# Mutations in a minibinder against a BON domain-containing protein

The target was a BON domain-containing protein from Gammaproteobacteria.

Target sequence (possibly a single domain of the protein): MNINQDVTTALLADNELKHFDITAVSTKGDLRLTGEVDNQSQINQALLLAEAVTGVKTIHNELTVKR

Starting minibinder, 94 residues: SEEEALRRFLFRLAKRAAKFIIRRAKEASGSLSESMIKLKELVEKVEGEEEESEETREELIEILEEIKEELKDKPEEYDLLRYYVESLINFLKQ

Predicted structure:
Amino acid sequence: MNINQDVTTALLADNELKHFDITAVSTKGDLRLTGEVDNQSQINQALLLAEAVTGVKTIHNELTVKR
Amino acid sequence: SEEEALRRFLFRLAKRAAKFIIRRAKEASGSLSESMIKLKELVEKVEGEEEESEETREELIEILEEIKEELKDKPEEYDLLRYYVESLINFLKQ
């Protein structure tokens, strides 16, 4: 099971999120998301998809909305 | 095929996202509304299925839209739940 790969695959499958350079790095189910998106809705979408990946225990959300 | 594998992965992802939403709703209110029970029952019905049918996708969207409407007037503590419901709807519609 590769949590980083599964999260990356989920984000790349999303028609909006695939266009952003979102970095997902996990250690023992502790996931860190970094990057810039265009609005809060996109952050919420990324968080939902990450929560849905098997093995993700906690998410450190470092996503920001760029201006 | 790789395309079929991706679709199966995304269907599993959608089912798990729905389960996460159900869990958050129960934590927020202590019980499940009728529409949340419908969502739970649909997810349980398709738990063992690897292929998403168009009918299942449409039914999921319909139930989630009902949940969205139920949450519309709920207080601020439901904000995150509203966001997750909307996000899953958008994911399924793409």

All structures described here, and all gains, losses and neutral effects, were computed rather than measured.

## 1. L13W

L13W was flagged for a large drop in predicted affinity relative to the starting design, which served as the baseline. Binder L13, in helix 1, had rested against target A10, A52 and V53. With tryptophan there, the binder could not be placed reliably on the target. The indole ring may have been too bulky for this patch of small hydrophobic side chains. The mutation was discarded.

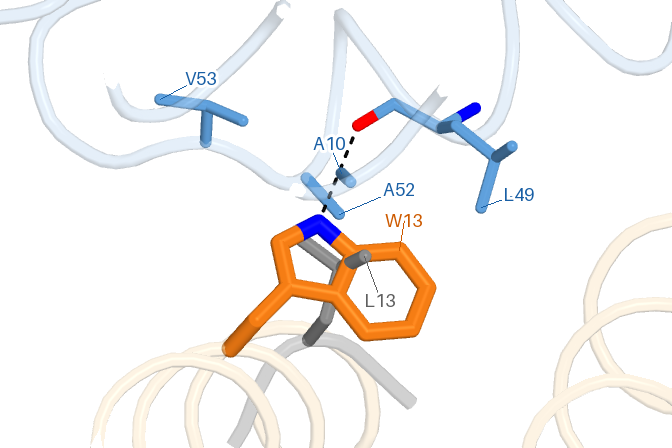
L13W beside target A10, L49, A52 and V53, with the old side chain in gray, the new one in orange and target residues in blue. Here and below, any dashes link polar atoms that lie close in one sampled model; the text goes by what most predictions agree on, which may be fewer bonds.

## 2. F9M/Y83L

The F9M/Y83L interface was predicted to be far worse than that of the baseline. In binder helix 1, F9 had covered target D6, T9 and A10, whereas methionine reached only T9. In binder helix 4, leucine at position 83 met target N44, as tyrosine had. Losing the broad phenyl surface was a plausible cause, but this mutant could not separate the two mutations. Neither was kept.

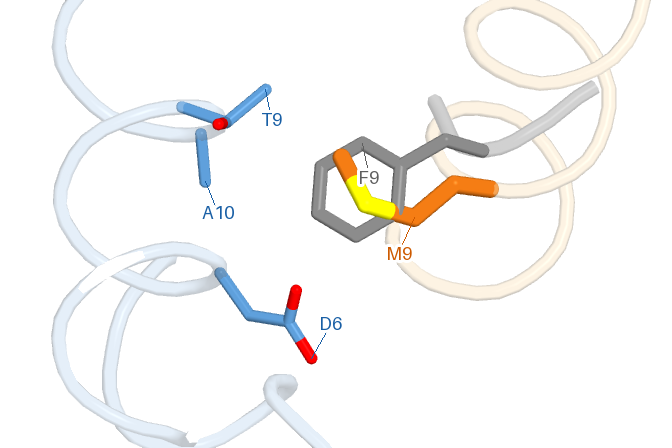
F9M with target D6, T9 and A10.

## 3. F91L

The computed verdict on F91L was detrimental. Binder F91, in helix 4, had lain against target L49, and leucine kept the same partner, so no lost contact accounted for the decline. An aromatic ring may cover this hydrophobic spot more fully than a smaller aliphatic side chain does. The binder retained F91.

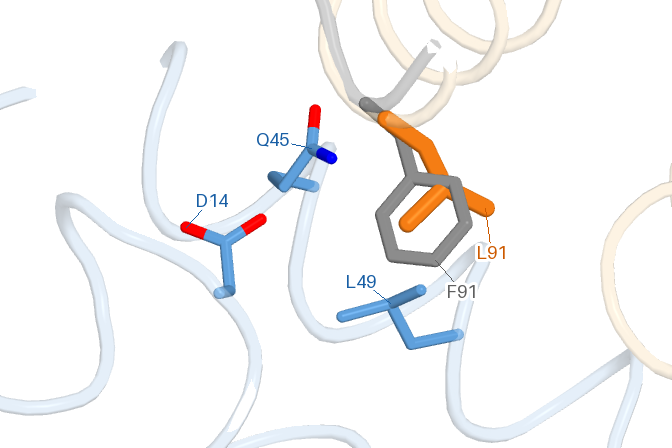
F91L with target D14, Q45 and L49.

## 4. F91I/Q94G

The F91I/Q94G mutant had much lower predicted affinity than the baseline. Binder F91 had contacted target L49, while Q94, in the binder's terminal loop, had hydrogen-bonded to the backbone of target A13 and N15 and leaned on D14 and N15. The mutant gave no dependable model of the complex. Removal of the ring, removal of the glutamine amide, or both could have been responsible, and the pair was dropped.

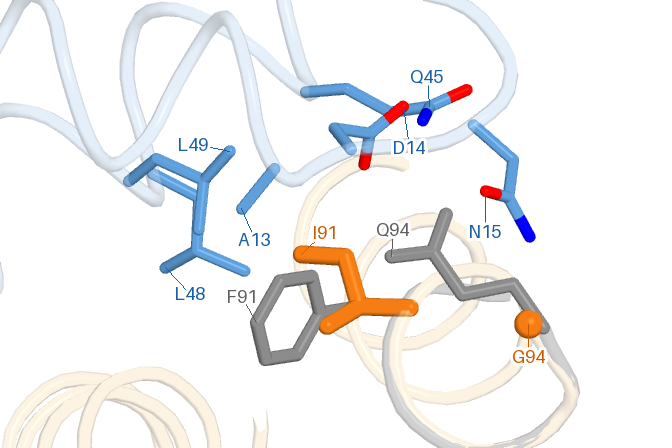
F91I/Q94G with target A13, D14, N15, Q45, L48 and L49.

## 5. R24K

Tighter binding to the target was computed for R24K. Neither arginine nor lysine at this position in binder helix 1 made a persistent contact with the target, and the exchange preserved the positive charge. The contacts therefore offered no explanation for the gain. The R24K mutant became the baseline.

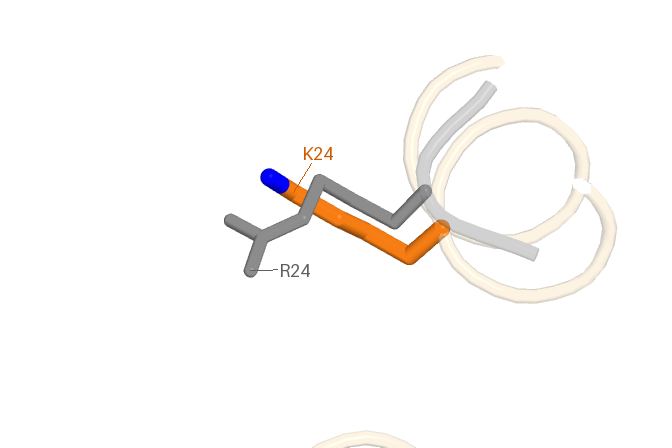
R24K on the binder, with no target residue near enough to be drawn.

## 6. Y84L

If Y84L were made, binding would be expected to suffer severely. Binder Y84, in helix 4, had sat against target L48, and the leucine did so too. A hydrophobic contact with that residue was apparently not sufficient. The flat ring, longer reach or hydroxyl of tyrosine may have mattered, although the contacts did not reveal which. The baseline kept its tyrosine.

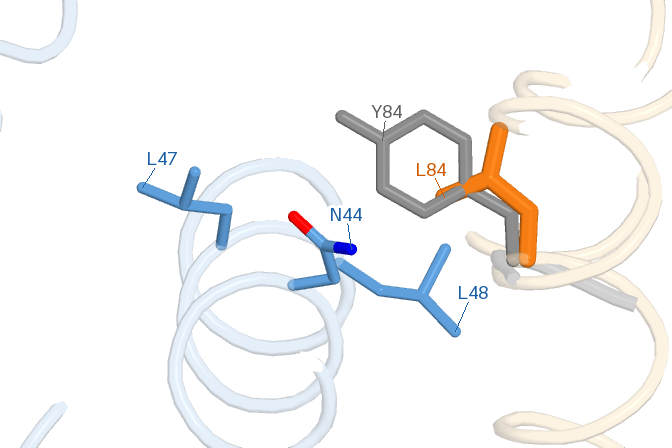
Y84L with target N44, L47 and L48.

## 7. F9M/F20Y

For F9M/F20Y, predicted affinity was flagged as sharply down. Both mutations lay in binder helix 1, where F9 had engaged target D6, T9 and A10, and F20 had engaged target L48 and E51. No trustworthy binding arrangement emerged. F9M had now appeared in two strongly unfavorable pairs, which cast suspicion on it without isolating its effect. Neither mutation was carried forward.

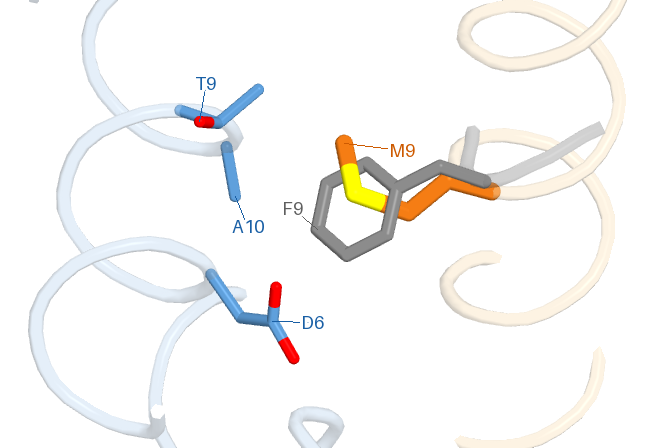
The F9M mutation of this pair, with target D6, T9 and A10.

## 8. F20Y

With F20Y alone, the modelled interface was about equal to that of the baseline. Tyrosine stayed against target E51 but gave up target L48, and a baseline hydrogen bond from binder R16 to target T54 disappeared. These losses carried little apparent cost, which pointed to F9M as the likelier source of the decline in F9M/F20Y. The baseline was unchanged.

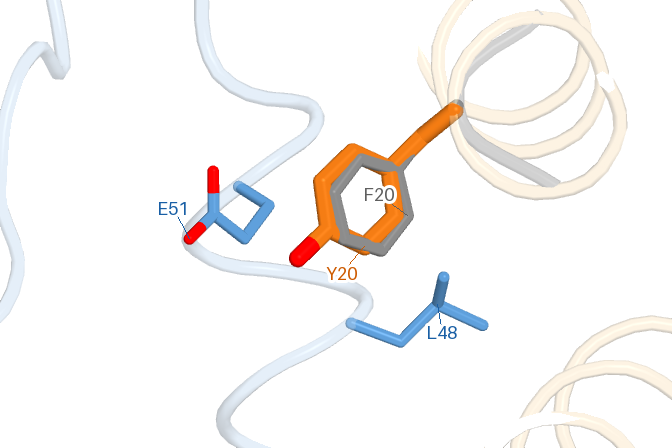
F20Y with target L48 and E51.

## 9. L13V/L80Y

L13V/L80Y was judged inconsequential for predicted binding. Binder L13 had nestled against target A10, A52 and V53, but the shorter valine only grazed target L49 and A52. In binder helix 4, L80 had brushed target N44, and tyrosine found no lasting partner.

Elsewhere, binder I21, Y83 and Y84 gained contacts with target L48, Q40 and N44, respectively, while binder R16 lost its hydrogen bond to target T54. The gains may have offset the losses. The pair was not adopted.

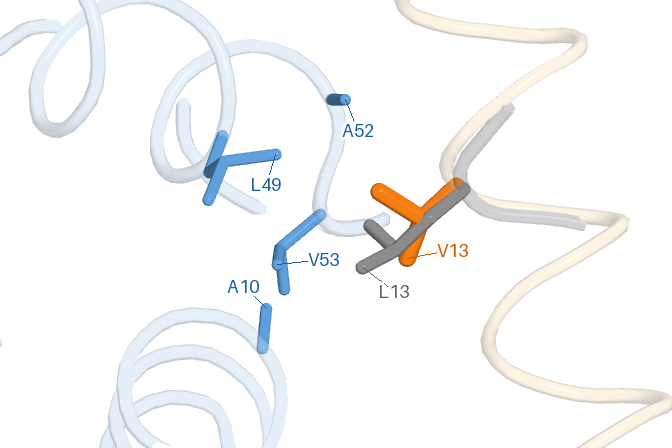
L13V with target A10, L49, A52 and V53.

## 10. A17P

Predicted affinity for the target was far lower with A17P than with the baseline. Binder A17 had placed its methyl group against target L48, and the mutant could not be docked with any certainty. Proline lacks the backbone amide hydrogen that a helix relies on, so it probably distorted binder helix 1 amid its contact residues. Alanine was retained.

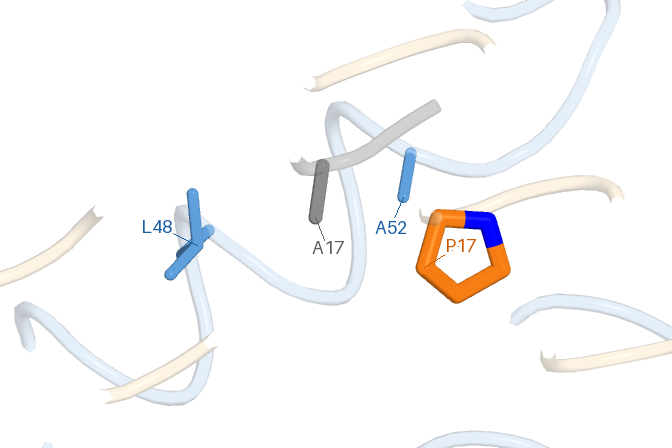
A17P with target L48 and A52.

## 11. F9K

Much weaker binding was computed for F9K. The ring of binder F9 had spanned target D6, T9 and A10, whereas the lysine mutant yielded no well-defined complex. Lysine might in principle pair with the acidic target D6, but the result suggested that a flexible, charged chain could not replace the packing of the ring. The mutation was rejected.

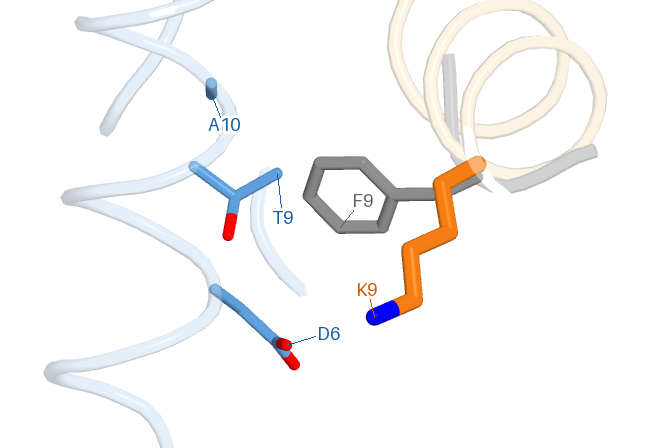
F9K with target D6, T9 and A10.

## 12. A17P/L88E

Were A17P/L88E introduced, binding would be expected to be heavily compromised. Binder A17 had rested on target L48, which binder L88, in helix 4, touched only lightly. The mutant's position on the target was unresolved. A carboxylate near that leucine could be unfavorable, but A17P alone had already produced a large decline, so the effect of L88E remained unknown. Both were set aside.

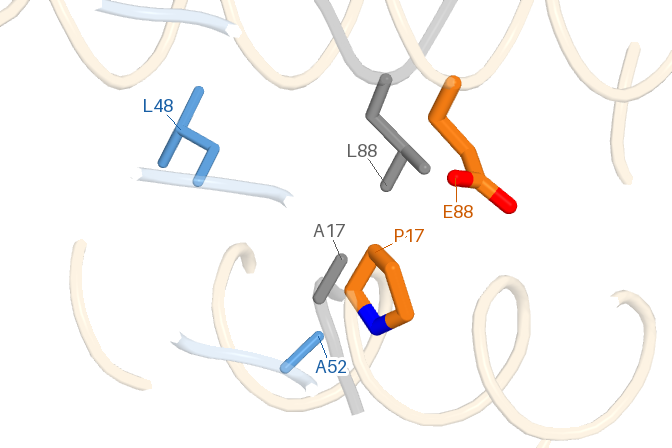
A17P/L88E with target L48 and A52.

## 13. F20V/Y83H

F20V/Y83H was flagged for a rise in predicted affinity. Both smaller side chains kept their predecessors' partners: binder V20 met target L48 and E51, and binder H83 met target N44. In addition, binder R23 formed a salt bridge with target E51, and binder Y84 reached target L47.

Reduced bulk may have let these neighbors approach the target, although neither mutation could be credited individually. Both joined R24K in the new baseline.

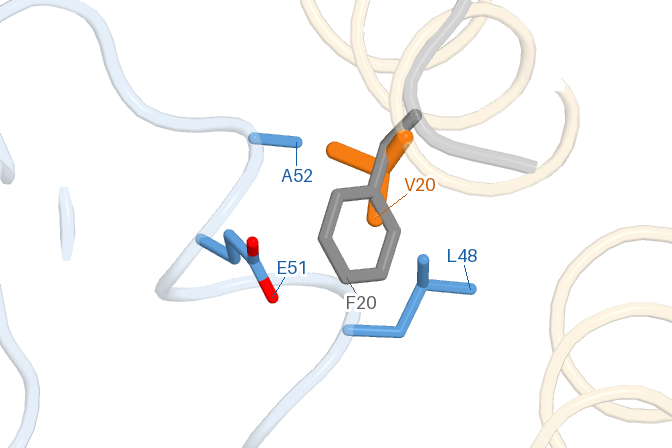
F20V with target L48, E51 and A52.

## 14. F9L

The interface computed for F9L was far poorer than the baseline's. Leucine contacted target A13 in place of D6, T9 and A10, and the binder shifted. Binder L13 lost target A52 and V53, and binder Q94 lost its hydrogen bond to the target A13 backbone.

New contacts from binder L6 to target A13 and binder F91 to target D14 did not compensate, nor did a hydrogen bond from binder Y84 to target E51. The phenyl ring appeared to help hold the binder in register, and it was kept.

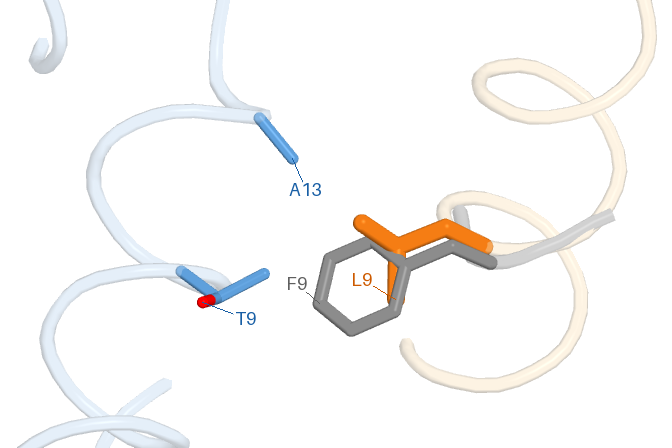
F9L with target T9 and A13, the old binder superimposed on the new pose.

## 15. R16K

The verdict on R16K was neutral for predicted binding. In binder helix 1, R16 had lain against target A52 and T54 and, in this baseline, donated a hydrogen bond to the A52 backbone. Lysine preserved the packing without that bond, suggesting that a long, positively charged side chain was adequate here. Arginine remained in the baseline.

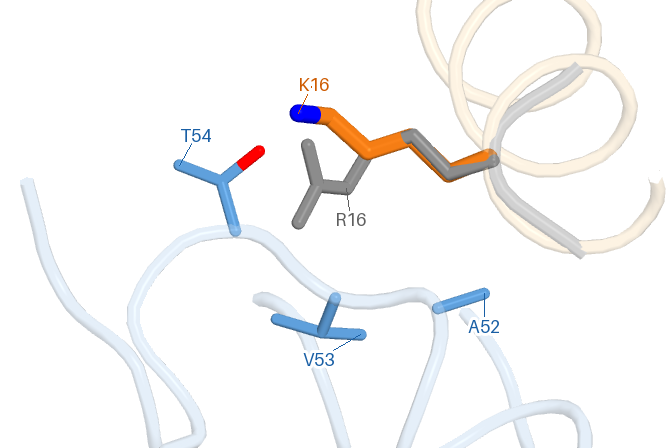
R16K with target A52, V53 and T54.

## 16. V20I

The V20I mutant was similar to the baseline in predicted affinity. Isoleucine maintained valine's contacts with target L48 and E51 and extended to target A52, while binder Y84 lost touch with target L47. The site seemed to accommodate a slightly larger branched side chain without net benefit, so valine stayed.

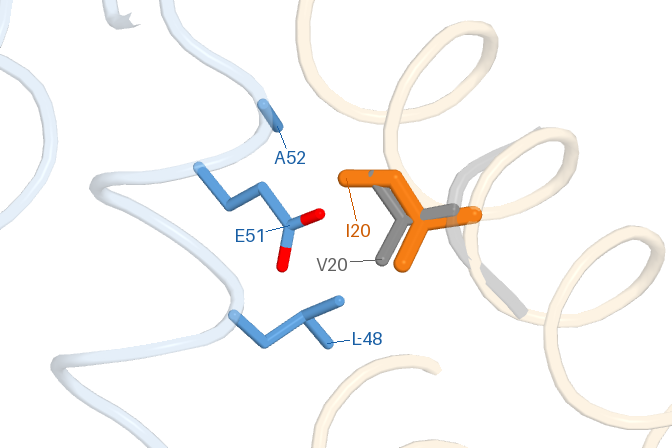
V20I with target L48, E51 and A52.

## 17. Q94N

Weaker binding to the target was computed for Q94N. Binder Q94 had hydrogen-bonded to the backbone of target A13 and N15 and packed beside D14 and N15. Asparagine kept only the packing against target N15. Being one methylene shorter, it probably could not bring the same amide group within reach of that backbone. The mutation was not kept.

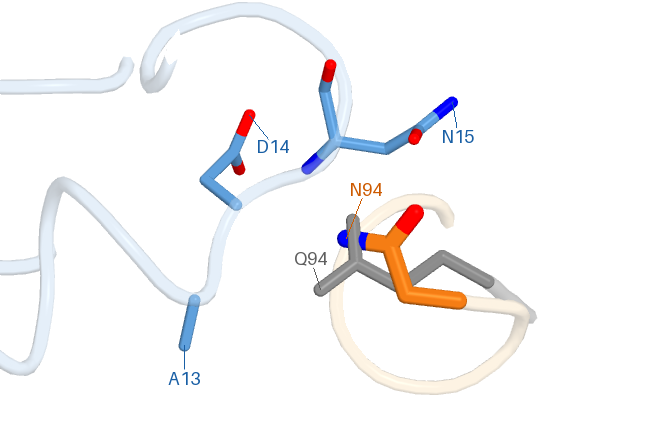
Q94N with target A13, D14 and N15.

## 18. H83N

If H83N were made, binding would be expected to improve. Binder H83 had simply rested against target N44, whereas asparagine also hydrogen-bonded to it. Binder F91 gained contacts with target A13 and D14, and binder Y84 lost target L47. A compact amide that can both donate and accept hydrogen bonds plausibly suited this polar partner better. H83N was carried forward.

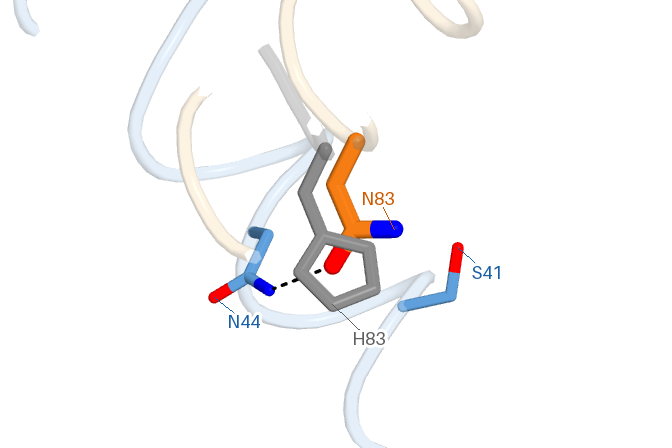
H83N with target S41 and N44.

## Final design and target preferences

The best design carried F20V/R24K/Y83N relative to the start. It was predicted to bind far better than the starting design, and its interface was modelled with confidence.

Final sequence: SEEEALRRFLFRLAKRAAKVIIRKAKEASGSLSESMIKLKELVEKVEGEEEESEETREELIEILEEIKEELKDKPEEYDLLRNYVESLINFLKQ

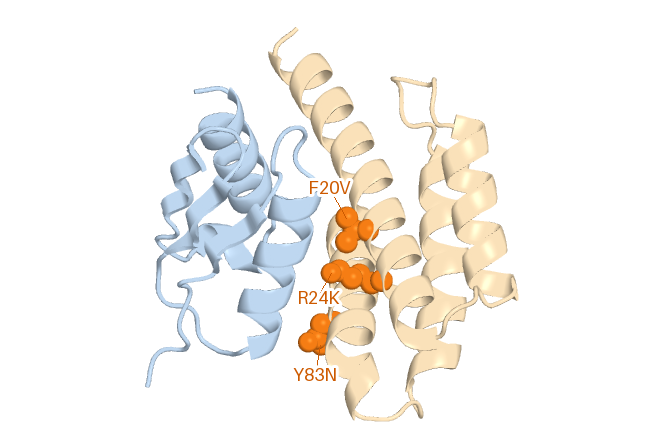
The whole final complex, with the target in pale blue, the binder in pale orange and side chains that differ from the start as orange spheres.

The predictions favored a largely hydrophobic face on binder helices 1 and 4, anchored by aromatic rings: F9 on target D6, T9 and A10, Y84 on target N44 and L48, and F91 on target A13, D14 and L49. Leucine was a poorer substitute for each, especially at binder positions 9 and 84. Aliphatic residues completed the face, with binder L13 against target A10, A52 and V53, and binder A17 against target L48.

Around this core, the predictions favored polar side chains of suitable reach: binder N83 for target N44, and binder Q94 for the backbone of target A13 and N15. Binder position 16 accepted arginine or lysine. Position 20 also tolerated variation, with valine accompanying the salt bridge from binder R23 to target E51 in the final design. Binder K24 was favored for no visible reason.

The binder changes to avoid, according to the predictions, were removing any of the anchoring rings, placing lysine at position 9 or tryptophan at 13, introducing proline at 17, and shortening the glutamine at 94.